# Mutating a nanobody against a DUF3243 domain-containing protein

The starting design was a nanobody (VHH) modelled against a largely helical surface of a DUF3243 domain-containing protein from Bacilli.

Target sequence: MGLLQNWEQWTSFLGKQVSDAKESGMPNKMIEKAAVQIGEYLAKNVDPQNEQERVLSDLWSVAEKDEKQAIASCIMKLVQNKPQH

Starting nanobody: QVQLVESGGGLVQPGGSLRLSCVDSRSFDGVSIMNWYRQAPGKERELVAALAFGGIPVYADSVKGRFTISRDNAKNTVYLQMRDLKPEDTAVYYCNLRRSDSTGLSPWGQGTQVTVSS

Here is the predicted structure of the unmutated complex.
Amino acid sequence: MGLLQNWEQWTSFLGKQVSDAKESGMPNKMIEKAAVQIGEYLAKNVDPQNEQERVLSDLWSVAEKDEKQAIASCIMKLVQNKPQH
Amino acid sequence: QVQLVESGGGLVQPGGSLRLSCVDSRSFDGVSIMNWYRQAPGKERELVAALAFGGIPVYADSVKGRFTISRDNAKNTVYLQMRDLKPEDTAVYYCNLRRSDSTGLSPWGQGTQVTVSS
């Protein structure tokens, strides 16, 4: 709920989740599948709470399956590699 | 010291089913990921199923559609329901929980042996 209202908090949370998954030995393919499942859930059940989420929601709404996987992959890279200083 | 206890393994024929259990002495509050791994003789331990990202089940391709991970927080138990078992599923199965406030992985339990043979 509150996590989705702030893009920086949401992406920081996702980065922690991805890091934890990698440290558990989860292959990137499995993490990507989880990210797609999260995206599908949010698209169906949650209205965008900020401009960044609105853009992602719009992209997701027109994306094909392989494009959704690409979006999810980019999000995973963004949340892991972004400096958090 | 925290210790995970796996159970439910055994000898089963191809096509059979088993349900594995993993019990932790501590509450599941604060657990970020619940994992099932397996290790066959001469092979490295591999992740086969996980509940991650707030409860999203994910599976290795080799077990997709045949295994189901679930949990019962009231019993501090994680399950792995295995169906349509194949000889290739023969391994020692381990669970491992990662806590969000932990600086490392939980210690490994002894595991539970699953043998699929005719």

Residues are numbered sequentially along each chain, not by an antibody scheme. Nothing was measured in a lab: every structure was computed, and every outcome was judged from a prediction model's rating of the interface.

The nanobody's CDR2 loop made most of the hydrophobic contacts, with Phe53, Ile56 and Val58 covering a target patch that included Ala21, Met26, Met30, Ala34 and Ile38. In CDR1, Ser32 and Ile33 met the target's Asp20, while Arg98 of CDR3 formed salt bridges with the target's Asp20 and Glu23. The framework also took part: Leu47 lay against the two methionines, and Asp61 paired with the target's Lys29 and Lys33.

## Ala52→Ser and Leu105→His

The first step combined Ala52→Ser in CDR2 with Leu105→His in CDR3 and gave a far poorer predicted binder. Ala52 had only grazed the target's Met26, and Leu105 its Ser24. The variant could not be placed reliably on the target. Both mutations added polarity, but such light contacts do not explain the size of the loss.

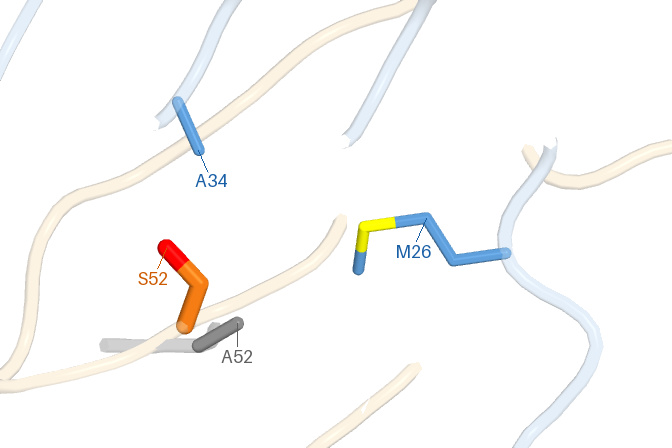
Ala52→Ser near the target's Met26 and Ala34, with the old side chain gray, the new one orange and target residues blue. Each close-up shows one of several predicted models, with close polar atoms joined by dashes; only those that persist from model to model count as bonds in the text.

## Gly54→Ile and Tyr59→Thr

Gly54→Ile and Tyr59→Thr, both in CDR2, left predicted binding about the same. Glycine had brushed the target's Gln17, and isoleucine merely brushed its Phe13. Position 59 stayed at the edge of the target's Met30 and Lys33. Neither new side chain found a substantial contact, and neither was kept.

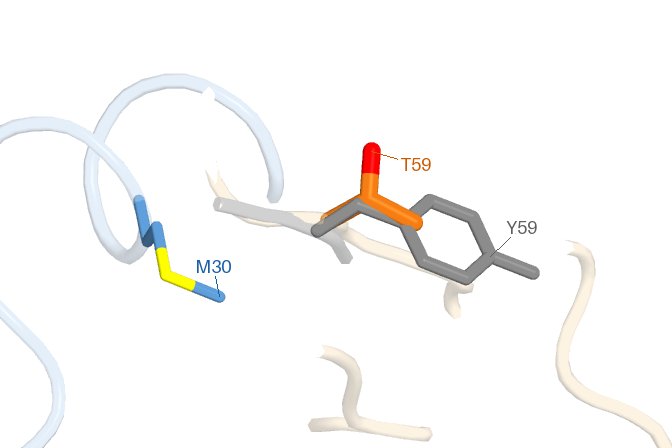
Tyr59→Thr beside the target's Met30.

## Ile33→Gly and Val58→Ile

With Ile33→Gly in CDR1 and Val58→Ile in CDR2, the nanobody became a much poorer predicted binder. Ile33 had rested on the target's Asp20 and Ala21, and Val58 on its Met26, Met30 and Ala34. No dependable complex emerged afterward. Glycine may have removed needed packing, or isoleucine may have crowded the patch.

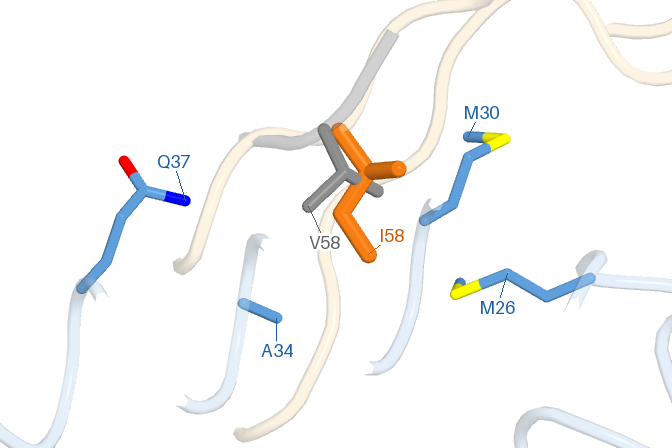
Val58→Ile laid onto the earlier design's pose, with the target's Met26, Met30, Ala34 and Gln37.

## Phe53→Tyr

Phe53→Tyr in CDR2 was, on its own, a far poorer predicted binder. The phenylalanine had sat among the target's Gln17, Val18, Ala21, Ala34 and Ile38, whereas the variant's placement was uncertain. Tyrosine adds only a hydroxyl, so this mostly nonpolar site probably lacked room or a hydrogen-bond partner for it.

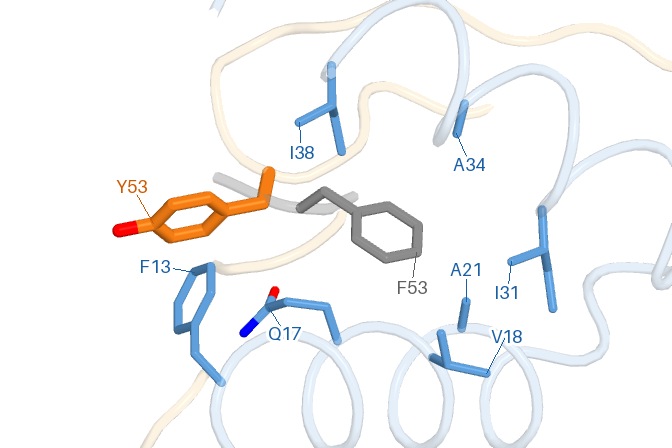
Phe53→Tyr among target residues including Gln17, Val18, Ala21, Ala34 and Ile38.

## Gly54→Tyr and Arg98→Lys

Pairing Gly54→Tyr in CDR2 with Arg98→Lys in CDR3 produced a better predicted binder, which replaced the start as the best design so far. Tyr54 packed against the target's Phe13 and Gln17, where glycine had offered almost nothing. Lys98 preserved the salt bridges to the target's Asp20 and Glu23.

Elsewhere, the nanobody's Asn35 and the backbone of its Gly104 gained hydrogen bonds to the target's Ser24 and Glu23, respectively. The added ring is a plausible contributor, but this step did not separate the two mutations.

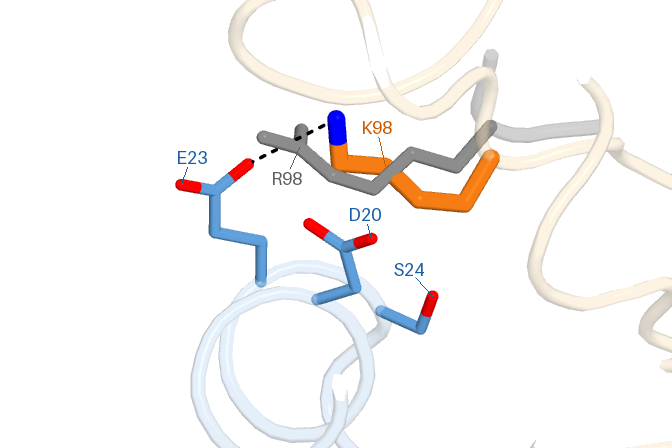
Arg98→Lys beside the target's Asp20, Glu23 and Ser24.

## Ala50→Val and Phe53→Asn

The CDR2 mutations Ala50→Val and Phe53→Asn made a much poorer predicted binder. Ala50 had scarcely reached the target's Met26, while Phe53 had pressed on its Gln17, Ala34 and Ile38. The variant had no trustworthy pose. A small polar amide probably could not replace the ring, although valine's bulk may also have mattered.

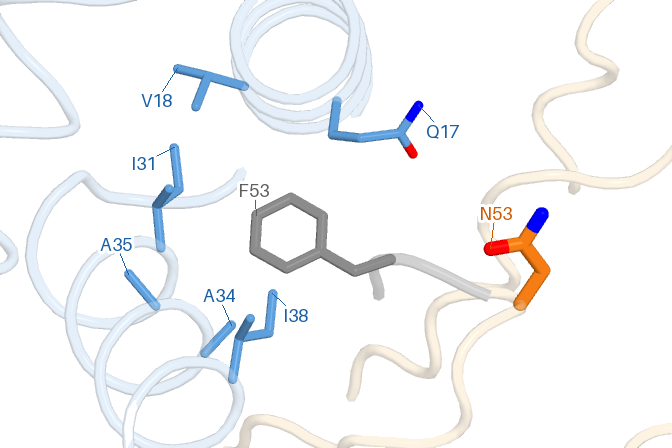
Phe53→Asn laid onto the earlier design's pose, near target residues including Gln17, Ala34 and Ile38.

## Ile33→Leu and Tyr54→Gly

Ile33→Leu in CDR1 and the reversal Tyr54→Gly in CDR2 gave a comparable predicted binder, which was not adopted. Leucine covered the target's Asp20 and Ala21 as isoleucine had, while glycine gave up the packing on its Phe13 and Gln17. Either the ring mattered little at this stage or leucine offset its loss.

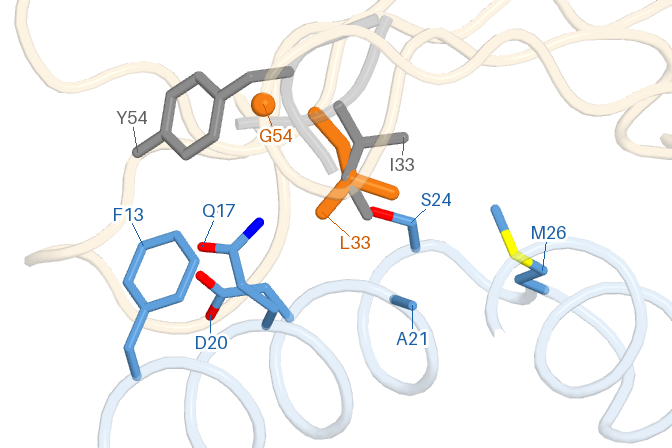
Ile33→Leu and Tyr54→Gly with target residues including Phe13, Gln17, Asp20 and Ala21.

## Pro57→Thr and Tyr59→Gln

After Pro57→Thr and Tyr59→Gln in CDR2, the design was a better predicted binder, and both mutations were carried forward. Their own contacts hardly changed: position 57 kept its backbone hydrogen bond to the target's Gln37, and position 59 remained peripheral.

The difference lay in neighbouring residues. The nanobody's Phe53 left the target's Ala34 and gained its Phe13 and Leu14, while Tyr54 traded the target's Phe13 for Tyr41. The mutations may thus have worked indirectly, by letting the loop seat its rings differently.

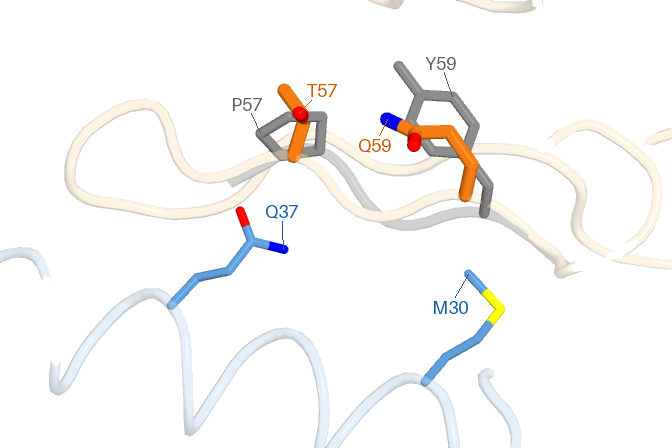
Pro57→Thr and Tyr59→Gln near the target's Met30 and Gln37.

## Tyr54→Ile and Lys98→Leu

Tyr54→Ile in CDR2 together with Lys98→Leu in CDR3 yielded a far poorer predicted binder. Tyr54 had by then spanned the target's Ile38, Tyr41 and Leu42, of which isoleucine reached only Tyr41. Leu98 still lay against the target's Asp20 and Glu23 but could not form salt bridges. Reduced packing and a nonpolar group beside acids could both have been costly.

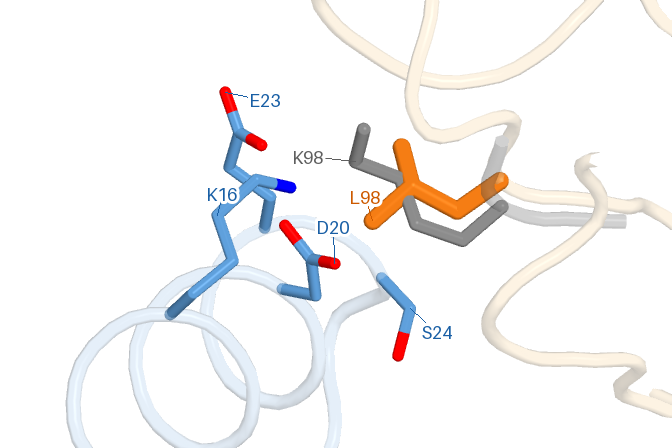
Lys98→Leu with the target's Lys16, Asp20, Glu23 and Ser24.

## Ile56→Leu

The single CDR2 mutation Ile56→Leu gave a poorer predicted binder. Both isomers touched the target's Ala34, Gln37 and Ile38. However, the nanobody's Tyr54 shifted from the target's Tyr41 and Leu42 back to its Phe13, and Phe53 lost the target's Leu14. Moving the side chain's branch point apparently disturbed the neighbouring rings.

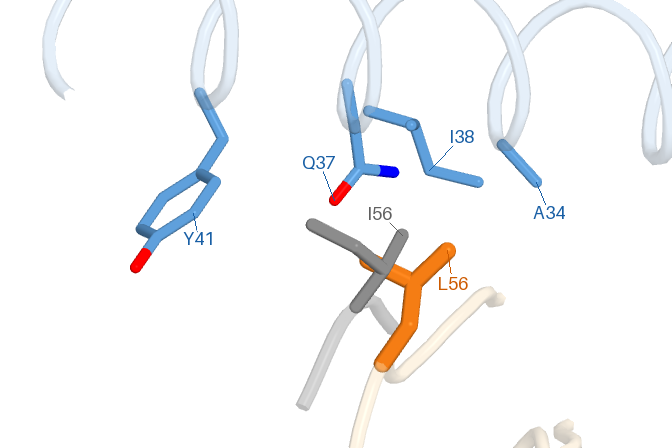
Ile56→Leu against the target's Ala34, Gln37, Ile38 and Tyr41.

## Phe53→Tyr in the altered CDR2

Phe53→Tyr, now made on the best design so far, resulted in a poorer predicted binder. Tyrosine held on to the target's Phe13 and Gln17 but lost its Leu14 and Ile38. Losing these aliphatic partners again suggested that the hydroxyl did not suit the site.

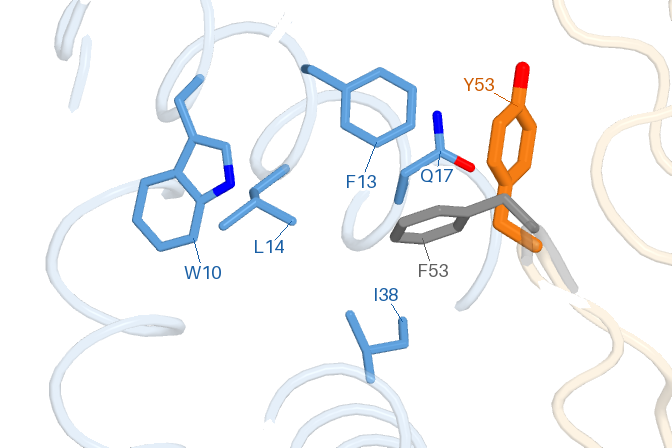
Phe53→Tyr with the target's Trp10, Phe13, Leu14, Gln17 and Ile38.

## Asn35→Tyr and Thr57→Tyr

Introducing Asn35→Tyr in CDR1 and Thr57→Tyr in CDR2 left a much poorer predicted binder. Tyr35 still hydrogen-bonded to the target's Ser24 and now packed there too, while Tyr57 retained the backbone bond to its Gln37. Yet the nanobody's Ser32 and Ile33 lost hold of the target's Asp20, so the added bulk may have displaced CDR1.

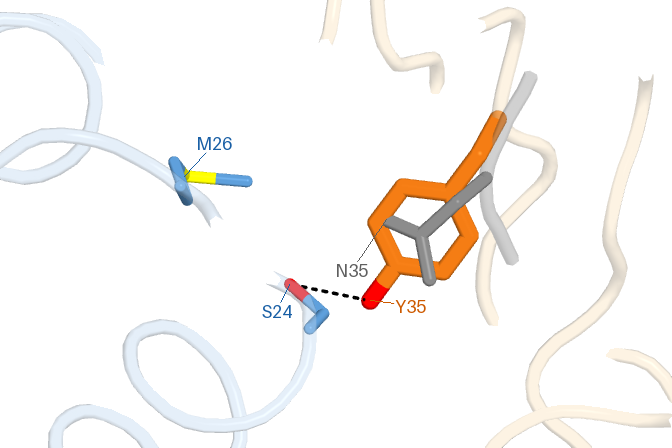
Asn35→Tyr near the target's Ser24 and Met26.

## Ile56→Val and Thr103→Leu

Ile56→Val in CDR2 and Thr103→Leu in CDR3 made no clear difference to predicted binding and were set aside. Valine retained the contacts with the target's Ala34, Gln37 and Ile38, and position 103 still only skimmed its Glu23. Valine shares isoleucine's branch near the backbone, perhaps explaining why it was tolerated at position 56 when leucine was not.

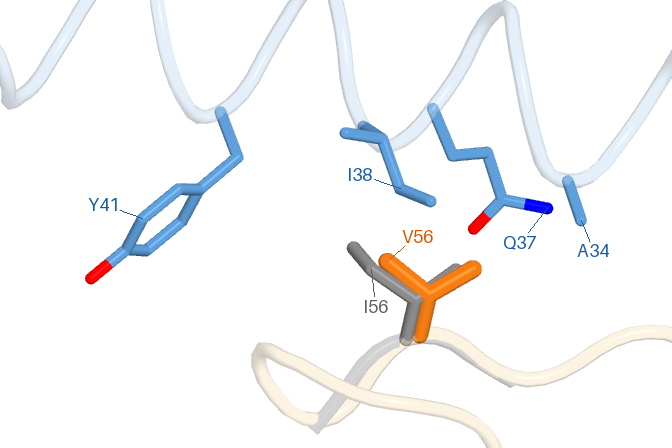
Ile56→Val against the target's Ala34, Gln37, Ile38 and Tyr41.

## Tyr54→Gly and Thr57→Ala

The variant carrying Tyr54→Gly and Thr57→Ala in CDR2 was a poorer predicted binder. Alanine preserved the backbone bond to the target's Gln37, but glycine abandoned its Ile38, Tyr41 and Leu42. The nanobody's Phe53 also returned to the target's Val18 and Ala34. Tyr54 may have mattered more in its new seat than at the earlier reversal, though the accompanying mutations differed.

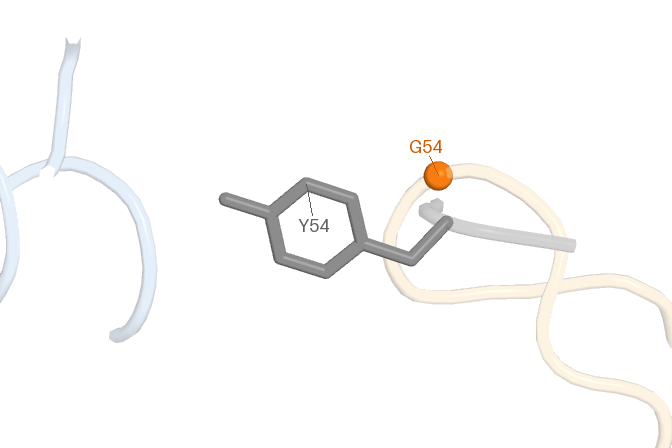
Tyr54→Gly with the old binder laid onto the new pose and no target residue close enough to be drawn.

## Ala52→Phe

Ala52→Phe in CDR2 made a better predicted binder and became part of the best design so far. Alanine had no consistent target contact, whereas phenylalanine reached the target's Ala21, Met26 and Ala34. The nanobody's Phe53 exchanged the target's Leu14 for Trp10, while Ile56 and Val58 gave up the target's Ala34 and Met26, respectively. This gain belonged to one mutation, most likely because the ring filled unused hydrophobic space.

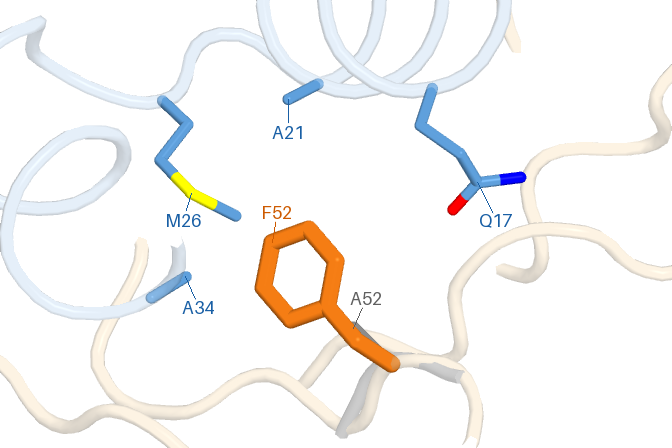
Ala52→Phe among the target's Gln17, Ala21, Met26 and Ala34.

## Ser100→Asn

With Ser100→Asn in CDR3, predicted binding was essentially unchanged, and serine stayed. Both residues hydrogen-bonded to the target's Lys16 through their backbone, which probably made the side chain a minor factor.

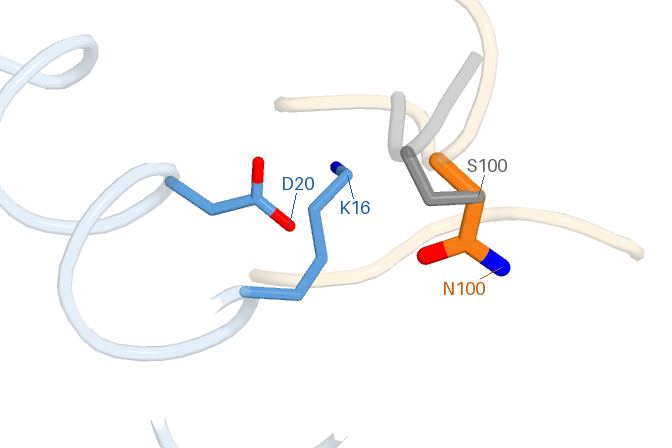
Ser100→Asn near the target's Lys16 and Asp20.

## Thr57→Pro and Thr103→Lys

Thr57→Pro in CDR2 and Thr103→Lys in CDR3 produced a similar predicted binder and were not retained. The backbone bond from position 57 to the target's Gln37 survived, and position 103 stayed at the fringe of its Glu23. Since proline returned without evident cost, its earlier removal need not have caused that step's gain.

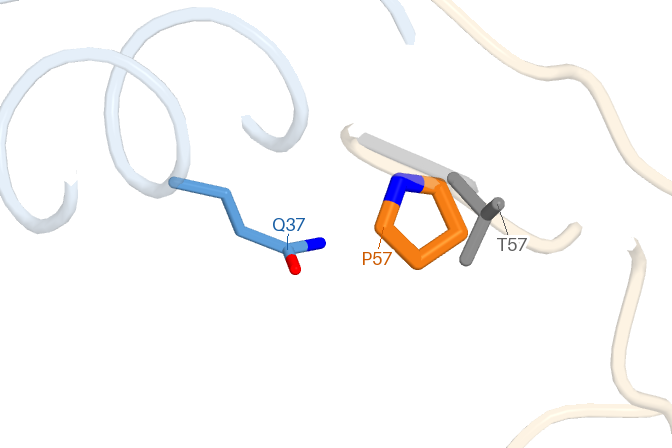
Thr57→Pro beside the target's Gln37.

## Thr103→Lys

Tested alone, Thr103→Lys in CDR3 was neither a better nor a poorer predicted binder, so threonine remained. Lysine, like threonine, made only glancing contact with the target's Glu23. A nearby opposite charge was not enough to create a salt bridge.

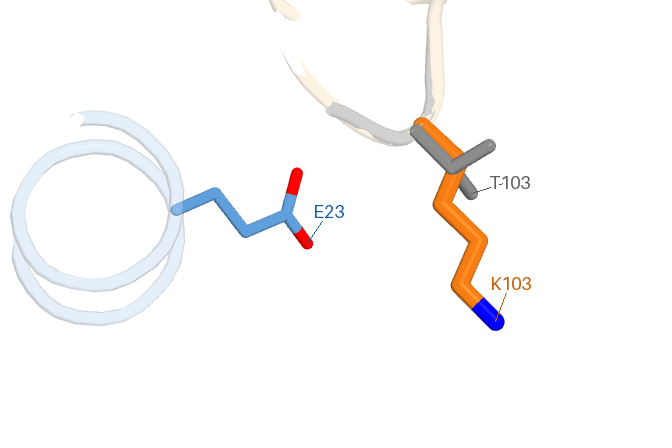
Thr103→Lys near the target's Glu23.

## Lys98→His and Ser102→Thr

The CDR3 pair Lys98→His and Ser102→Thr left predicted binding about level and was not kept. Histidine still packed against the target's Asp20 and Glu23, with a hydrogen bond to Glu23 replacing the salt bridges. Position 102 remained marginal. A polar contact may therefore be sufficient at position 98.

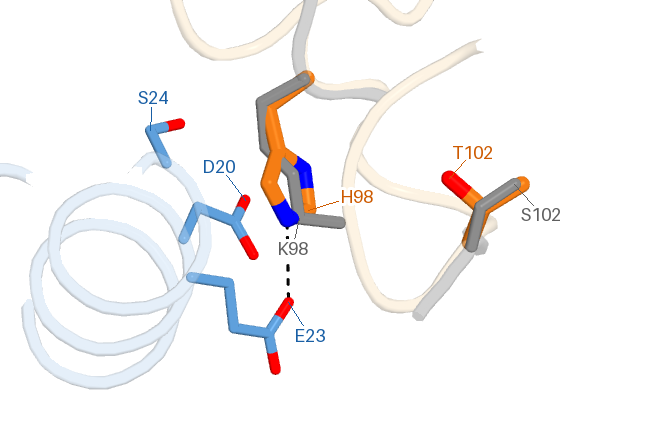
Lys98→His and Ser102→Thr with the target's Asp20, Glu23 and Ser24.

## The resulting design and what the target favors

The best design overall carried Ala52→Phe, Gly54→Tyr, Pro57→Thr, Tyr59→Gln and Arg98→Lys. It was a far better predicted binder than the start, with a confidently modelled interface.

Final nanobody: QVQLVESGGGLVQPGGSLRLSCVDSRSFDGVSIMNWYRQAPGKERELVAALFFYGITVQADSVKGRFTISRDNAKNTVYLQMRDLKPEDTAVYYCNLKRSDSTGLSPWGQGTQVTVSS

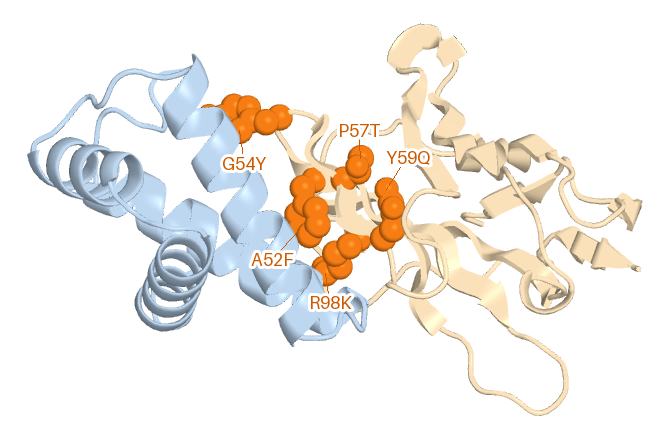
The whole final complex, with the target pale blue, the nanobody pale orange and side chains that differ from the start as orange spheres.

The predictions favored an aromatic CDR2 spread over the target's hydrophobic surface. The nanobody's Phe52 covered the target's Ala21, Met26 and Ala34; Phe53 met its Trp10, Phe13, Gln17 and Ile38; and Tyr54 reached its Tyr41 and Leu42. Beside these rings, isoleucine or valine suited position 56.

Around that core, they favored polar partners: lysine, arginine or histidine at nanobody position 98 facing the target's Asp20 and Glu23, and a compact Asn35 at its Ser24. Isoleucine or leucine served at nanobody position 33. The salt bridges of the nanobody's Asp61 persisted but were never tested, while its positions 57, 100 and 103, with backbone or glancing contacts, accepted several side chains.

The clearest things to avoid in the nanobody were tyrosine at 53 and leucine at 56, each of which lowered predicted binding alone. Glycine at 33, tyrosine at 35, serine at 52, asparagine at 53 and leucine at 98 were also suspect, though each was tested only alongside another mutation.